# Designing a minibinder against type III pantothenate kinase

A lysine projects from a helix in the middle of this binding site, offering a charged tip to polar partners and a hydrocarbon stem to nonpolar ones. It belongs to type III pantothenate kinase from Nautiliaceae, here the target of a 64-residue helical minibinder. All structures and binding outcomes described here come from computation, not from measurement.

Target sequence, possibly one domain of the protein: MNNEKLILVDIGNTNFHIWENGYIYDLKQADKLEGRVFYISVNEKKEKEFLSLNPDAVNLKEYVKFDTDYKKLGIDRIMACKTVEIGTVIDAGSAVTVDFMKKGKHLGGIIFPGIFAYKKAFATISDKLNKDFRKPDDFPISTEEALWSGSIGSIICMIEKYGIKPVYLTGGDGKYLNQFIDGIYIEDLVFKGMKQTLIENGKWRMYNEK

Starting binder sequence: HRMTPKELRFRLVSADLDMRLDLDGAVVMSGGQSAEELALEQDAIVERYRQKKQAIIDEFKASQ

Folding the sequences together gives this model.
Amino acid sequence: MNNEKLILVDIGNTNFHIWENGYIYDLKQADKLEGRVFYISVNEKKEKEFLSLNPDAVNLKEYVKFDTDYKKLGIDRIMACKTVEIGTVIDAGSAVTVDFMKKGKHLGGIIFPGIFAYKKAFATISDKLNKDFRKPDDFPISTEEALWSGSIGSIICMIEKYGIKPVYLTGGDGKYLNQFIDGIYIEDLVFKGMKQTLIENGKWRMYNEK
Amino acid sequence: HRMTPKELRFRLVSADLDMRLDLDGAVVMSGGQSAEELALEQDAIVERYRQKKQAIIDEFKASQ
């Protein structure tokens, strides 16, 4: 009976990720949104800016239930994993996070620098390391291949050690990593977790799904 | 734009996850509904996602 539009917001360190009536878009700056807003946040400053324009927005952190022994697991990682019963969840954003799920329980996870962070770190060490990444055919025999191996290759090694199939990828660099990691790319995986949290708490409305 | 077989697979998996969420939502929100009323709602959800998945398949075929 409430015709108010539902809006989901994922407040990241770089962008505000918005889900609105099935559409996803990003904002660089906080903006006033017209609807019932539920959000998660990993950035206190951006959260305060957002709330100054959206004072009735509700933080989903207090509603989420998630089975993990990982103390203080980030809310973005929880939401990315929330709908996954079994598998490996890779969120490729400012960091690359890898989390492992089995029988609805979070087994643990790993944090890597994001792809841009890797490139920036190498370039900071030396101009000679300011190069594109290239996957080697065998042993790496060029700087480009060595850089790929020490970054993306390291991520792949840890997935081989701990990974549970299927592999799910999301985040701005998820399609890029999917060139090298055999997995299923789902753009809105975090929003599906937020949706499930709302459903579990009797707050999801199906009024605008057509 | 040409949809690849991988993109088709990803979109169908994503739709199946959404269907599962909506079916779960129907059960959670079923307070006061008869079993018959819930079943009708679940049937409508399944049909809506069948049509959505068919539309994705049609888009794939058309992009070839």

That lysine is target K192, and the binder's first helix meets it with S14, L17, D18 and L21. On one side, binder R9, F10 and V13 lie against a target loop around I184. On the other, binder D22 pairs with target K195, and the helix continues past target I199 toward R205.

Each mutant makes one change to the baseline, the best design so far, and is compared with it. The first baseline is the starting design.

## The first helix and its neighbour

The first mutant carries V13A, and its predicted binding is weaker. Binder V13 rests against target I184, whereas the alanine version has no reliable placement on the target. Alanine may be too short to maintain that contact, so valine stays.

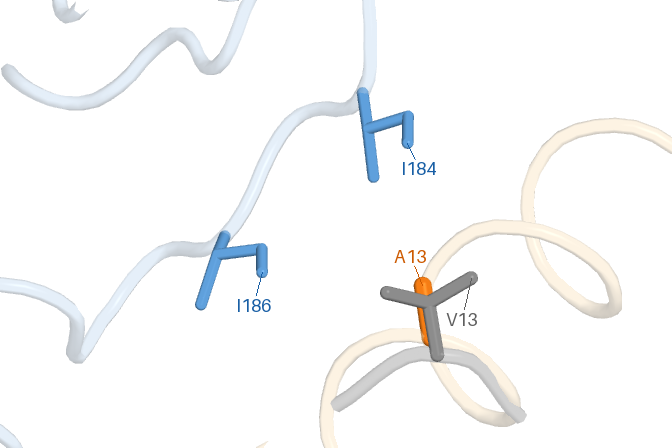
V13A near target I184 and I186, with the old side chain in gray, the new one in orange and target residues in blue. Throughout, dashed lines are the polar contacts of just the one model drawn; the text goes by what most predictions agree on, which may be fewer bonds.

With D18V, predicted binding is greatly reduced. Binder D18 forms a salt bridge with target K192, although it also sits near the like charge of target D188. Valine removes both attraction and repulsion, and the modelled complex becomes uncertain. The salt bridge is probably worth more than the repulsion costs.

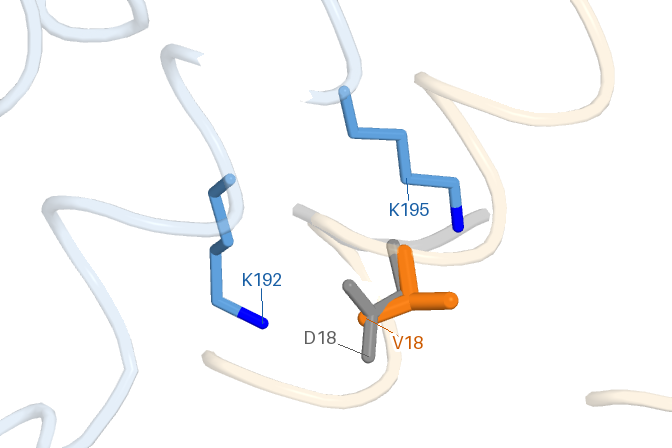
D18V overlaid on the baseline pose, with target K192 and K195.

R48K, on the binder's second helix, leaves predicted binding essentially unchanged. Arginine only grazes target M206, and lysine similarly brushes target E209, while binder R9 loses its contact with target I184. Exchanging positive residues at the margin seems to matter little, and the change is not kept.

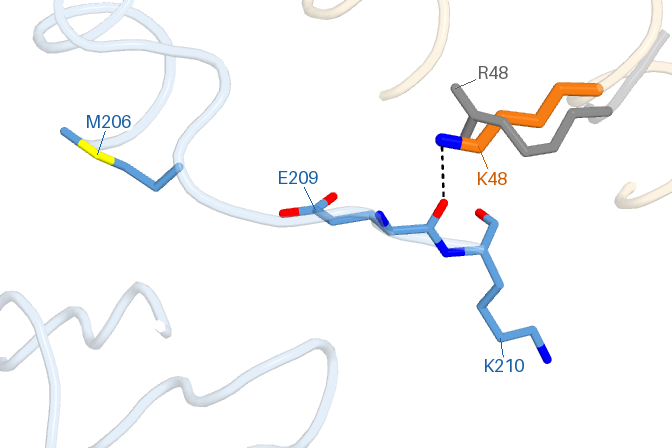
R48K beside target M206, E209 and K210.

## Around target K192

The S14Q mutant is far inferior by the score. Binder S14 hydrogen-bonds to target K192, with a backbone hydrogen bond also linking the pair. Glutamine can form hydrogen bonds too, yet no dependable complex emerges. Its extra length plausibly does not fit where the chains approach so closely.

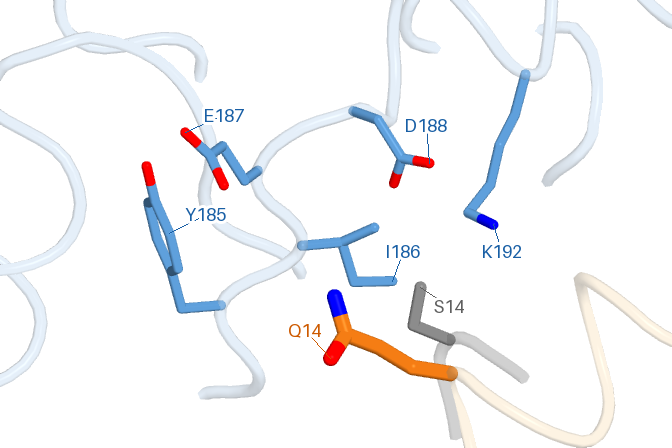
S14Q among target Y185, I186, E187, D188 and K192.

Predicted binding is also much weaker for L17Y. Binder L17 lies against target K192, a pairing that suits the nonpolar stem of a lysine. With tyrosine, the binder's position is unresolved, perhaps because a large, rigid ring cannot occupy the leucine's space.

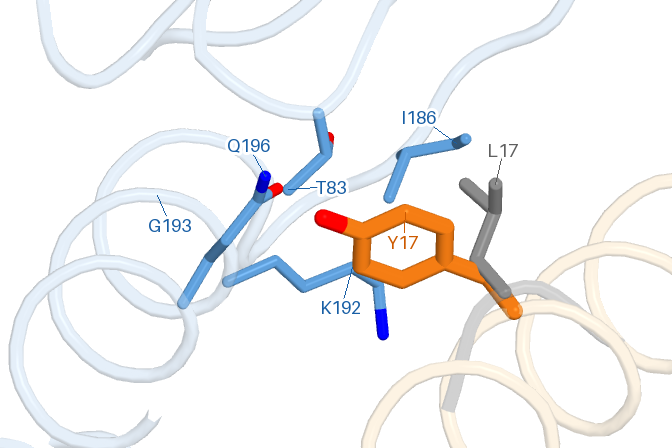
L17Y superimposed on the baseline pose, with target T83, I186, K192, G193 and Q196.

One helical turn along, L21K sharply reduces predicted binding. Binder L21 nestles among target T83, K192, K195 and Q196, while the mutant has no trustworthy pose. A likely explanation is that the change gives up branched nonpolar packing and brings a positive charge close to the target's lysines.

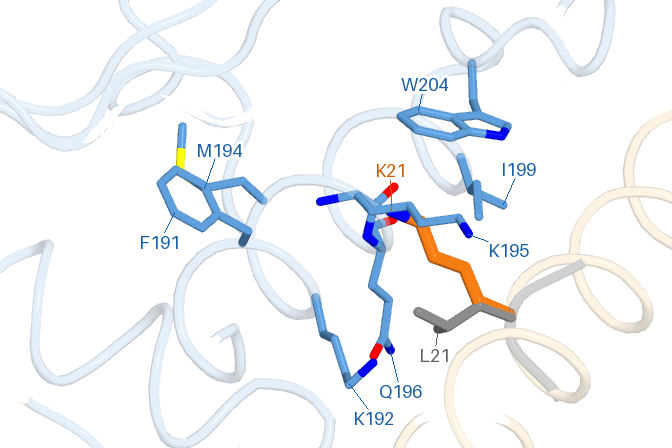
L21K overlaid on the baseline pose, with target residues including K192, K195, Q196 and I199.

S14E makes predicted binding much weaker. In principle, glutamate could replace the serine's hydrogen bonding with a salt bridge to target K192, but no convincing arrangement appears. Since glutamine and glutamate have similar lengths and similar outcomes, size is the simplest shared explanation. Complementary charge helps only when the side chain fits.

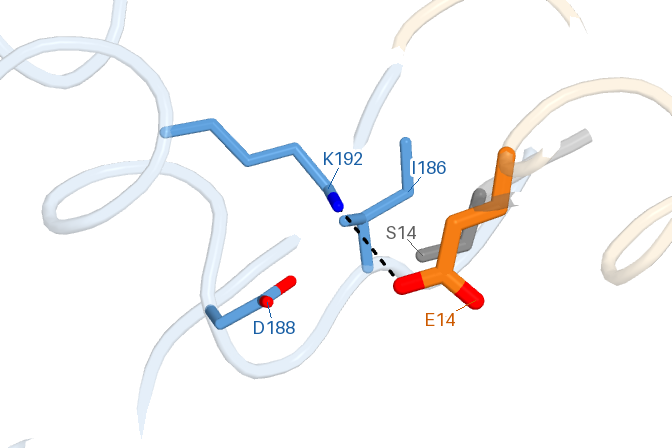
S14E near target I186, D188 and K192.

The L17N mutant is far inferior by the score. Leucine's packing against target K192 gives way to an uncertain placement of the whole binder. Asparagine is close to leucine in size but polar, so together with tyrosine it suggests a need for both moderate size and nonpolar character. The starting design remains the baseline.

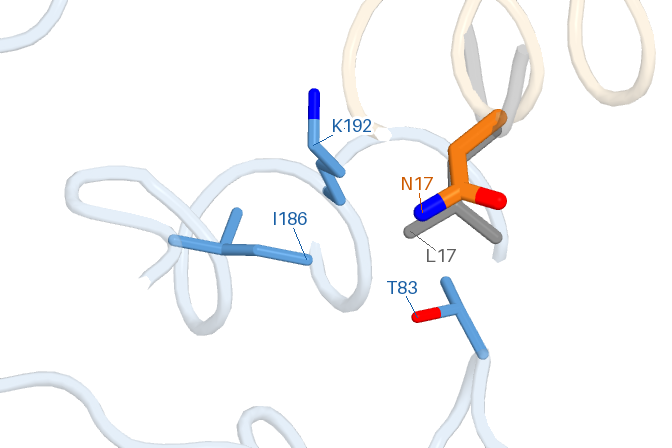
L17N placed on the baseline pose, with target T83, I186 and K192.

## The I199 region and the opposite rim

V28Q has no appreciable effect on predicted binding. Binder V28 skims target I199 and G202, and glutamine makes equally light contact with target I199 and E200. The position appears exposed enough to accept either chemistry, and valine is retained.

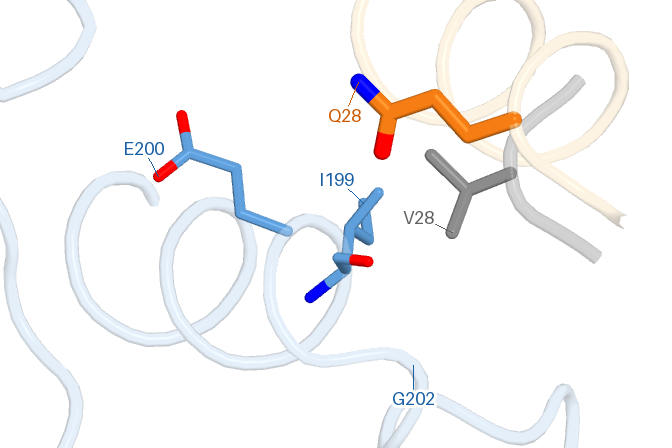
V28Q beside target I199, E200 and G202.

With D24L, predicted binding is much stronger. Binder D24 hardly reaches target I199, but leucine settles against both I199 and Q196. Elsewhere, binder M29 gains contact with target R205, and binder F10 loses contact with target G183. The gain probably comes from covering a hydrophobic isoleucine with a matching side chain, in place of a carboxylate that prefers water. D24L enters the baseline.

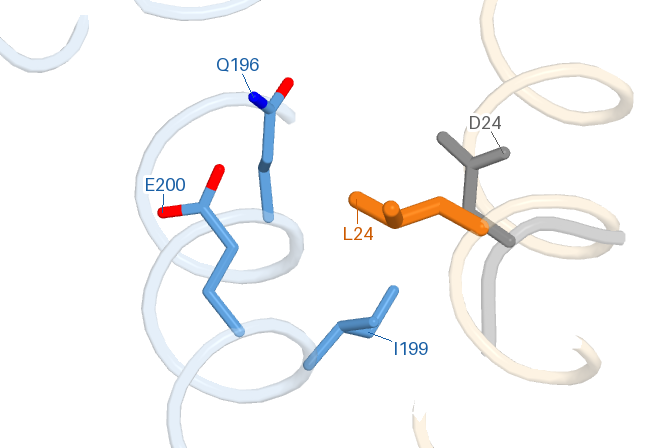
D24L with target Q196, I199 and E200.

At the opposite rim, R9G leaves predicted binding about the same. Binder R9 leans on target I184, whereas glycine makes no persistent contact with the target. That packing seems dispensable, but removing it brings no advantage, so arginine stays.

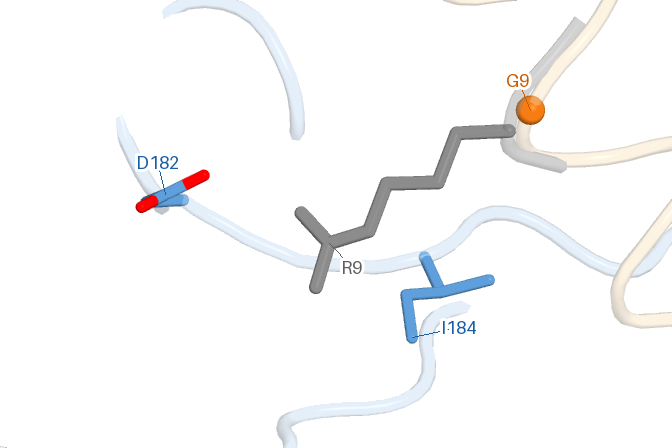
R9G near target D182 and I184.

G25D improves predicted binding. Binder G25, having no side chain, makes only glancing contact with target I199 and R205. Aspartate rests against I199 and forms a salt bridge with R205, and it is carried forward alongside D24L. Compare the adjacent positions: removing an aspartate helps at 24, while adding one helps at 25, presumably because here it reaches a positive partner.

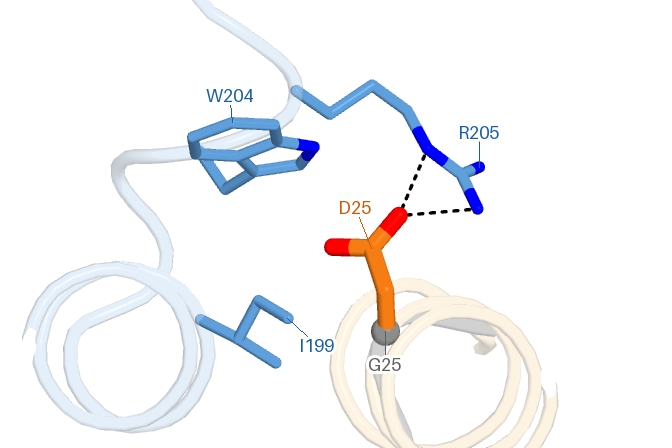
G25D with target I199, W204 and R205.

The R9Y mutant is level with the baseline by the score and is not adopted. Tyrosine lies against target I184 as arginine does, and binder F10 regains its contact with target G183. An added contact in a model need not bring stronger predicted binding.

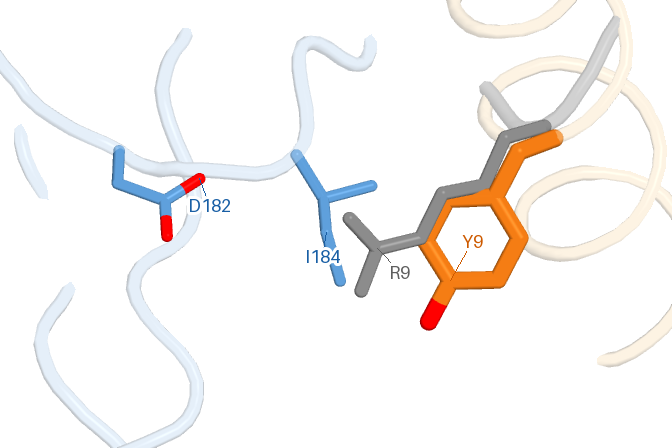
R9Y beside target D182 and I184.

## From target K195 to R205

L21D greatly weakens predicted binding. In the current baseline, binder L21 touches target I199 as well as T83, K192, K195 and Q196. Aspartate might seem suited to the nearby lysines, yet the mutant cannot be placed with confidence. As both charges fare badly here, the position most likely depends on nonpolar packing.

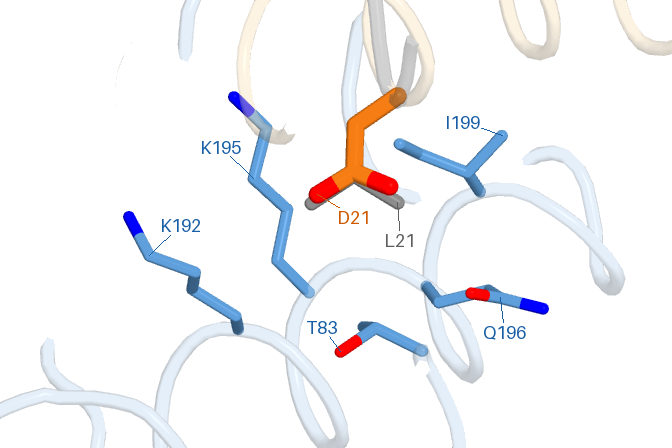
D21 of the L21D mutant overlaid on the baseline pose, with target T83, K192, K195, Q196 and I199.

The D25I mutant is far inferior by the score. Isoleucine keeps the contact with target I199 and adds one with W204, but the salt bridge to R205 disappears. The binder also shifts, and its L21 separates from target T83. Lost charge pairing and a bulky, branched shape may both contribute, and D25 remains in the baseline.

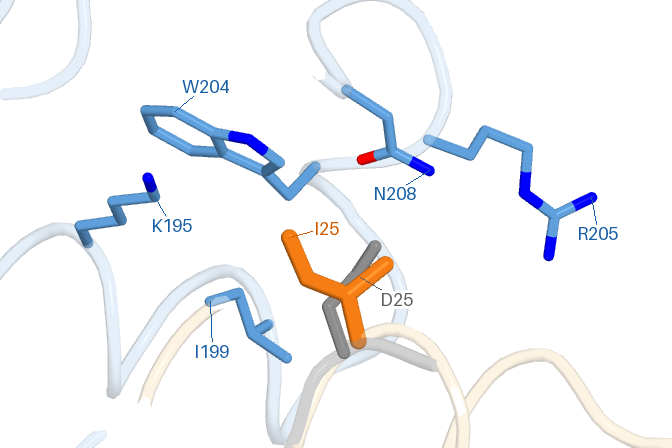
D25I among target K195, I199, W204, R205 and N208.

## The loop around target I184

Predicted binding is effectively unchanged by R9L, which is not kept. Arginine's contact with target I184 is lost, and leucine finds no lasting partner. Glycine, tyrosine and leucine all perform about as well as arginine, suggesting that this side chain contributes little.

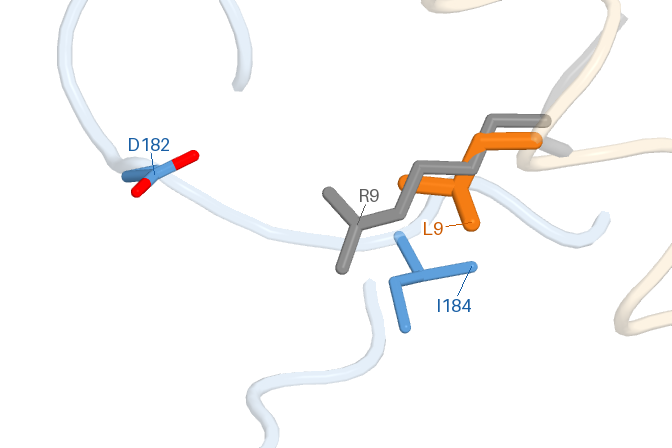
R9L near target D182 and I184.

F10S is superior by the score and joins the baseline. Binder F10 lies against target I184 and Y185, while serine instead hydrogen-bonds to the backbone of Y185. Binder K6 also comes into contact with target N178. Loops often leave backbone groups available, and a small hydroxyl-bearing residue may suit this one better than an aromatic ring does.

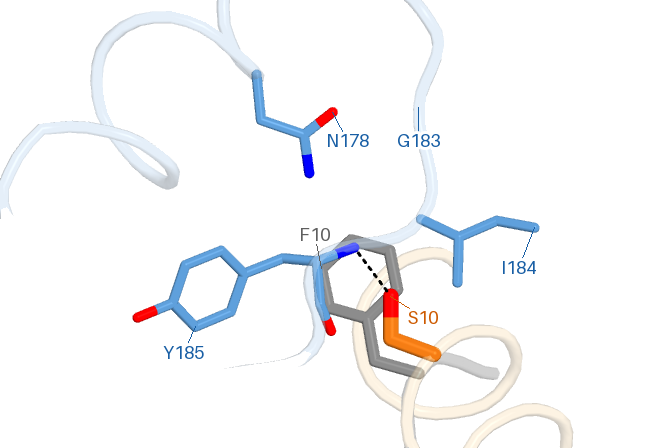
F10S with target N178, G183, I184 and Y185.

V13S leaves predicted binding about where it is, so valine stays. Serine preserves the contact with target I184. Binder K6 loses its packing against target N178, and binder D18 is no longer close to the negative target D188. The contacts do not explain why serine is tolerated when alanine is not, and the two changes are made on different baselines.

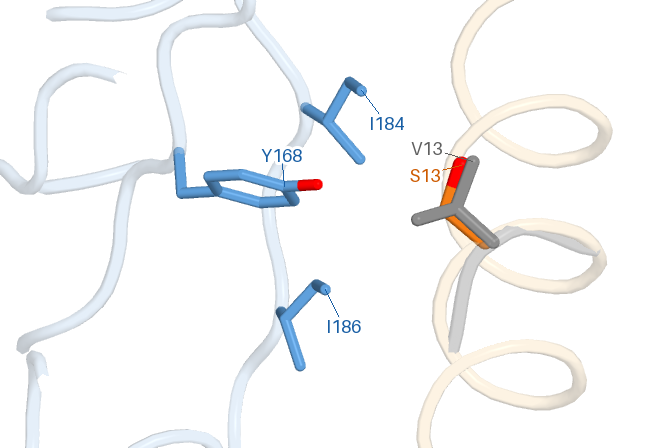
V13S beside target Y168, I184 and I186.

## The whole interface

The best design combines F10S/D24L/G25D. Its predicted binding is much stronger than that of the starting design, and its interface is modelled with confidence.

Final binder sequence: HRMTPKELRSRLVSADLDMRLDLLDAVVMSGGQSAEELALEQDAIVERYRQKKQAIIDEFKASQ

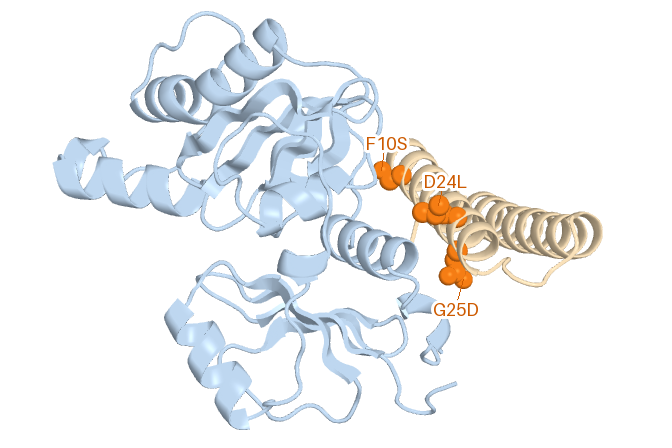
The final complex, with the target in pale blue, the binder in pale orange and the side chains changed by F10S/D24L/G25D as orange spheres.

At the centre of the site, the predictions favor a close fit around target K192: a small hydrogen-bonding serine at binder position 14, an aspartate at 18, and leucines at 17 and 21. They argue against longer side chains at 14, a bulky aromatic or polar residue at 17, valine in place of the acid at 18, and either charge at 21.

On the flanks, they favor a nonpolar leucine at binder position 24 against target I199, an aspartate rather than glycine or isoleucine at 25 to pair with target R205, and a serine at 10 to reach the backbone of target Y185. Binder positions 9, 28 and 48 tolerate the changes tried, while at 13 the acceptable residues keep contact with target I184.

The final model also pairs binder D22 with target K195 and binder E41 with target R205, though no mutant tests those salt bridges. Overall, the predictions favor a helix with leucines against the target's nonpolar surfaces, acids where they can reach its positive charges, and small polar residues where the chains come close.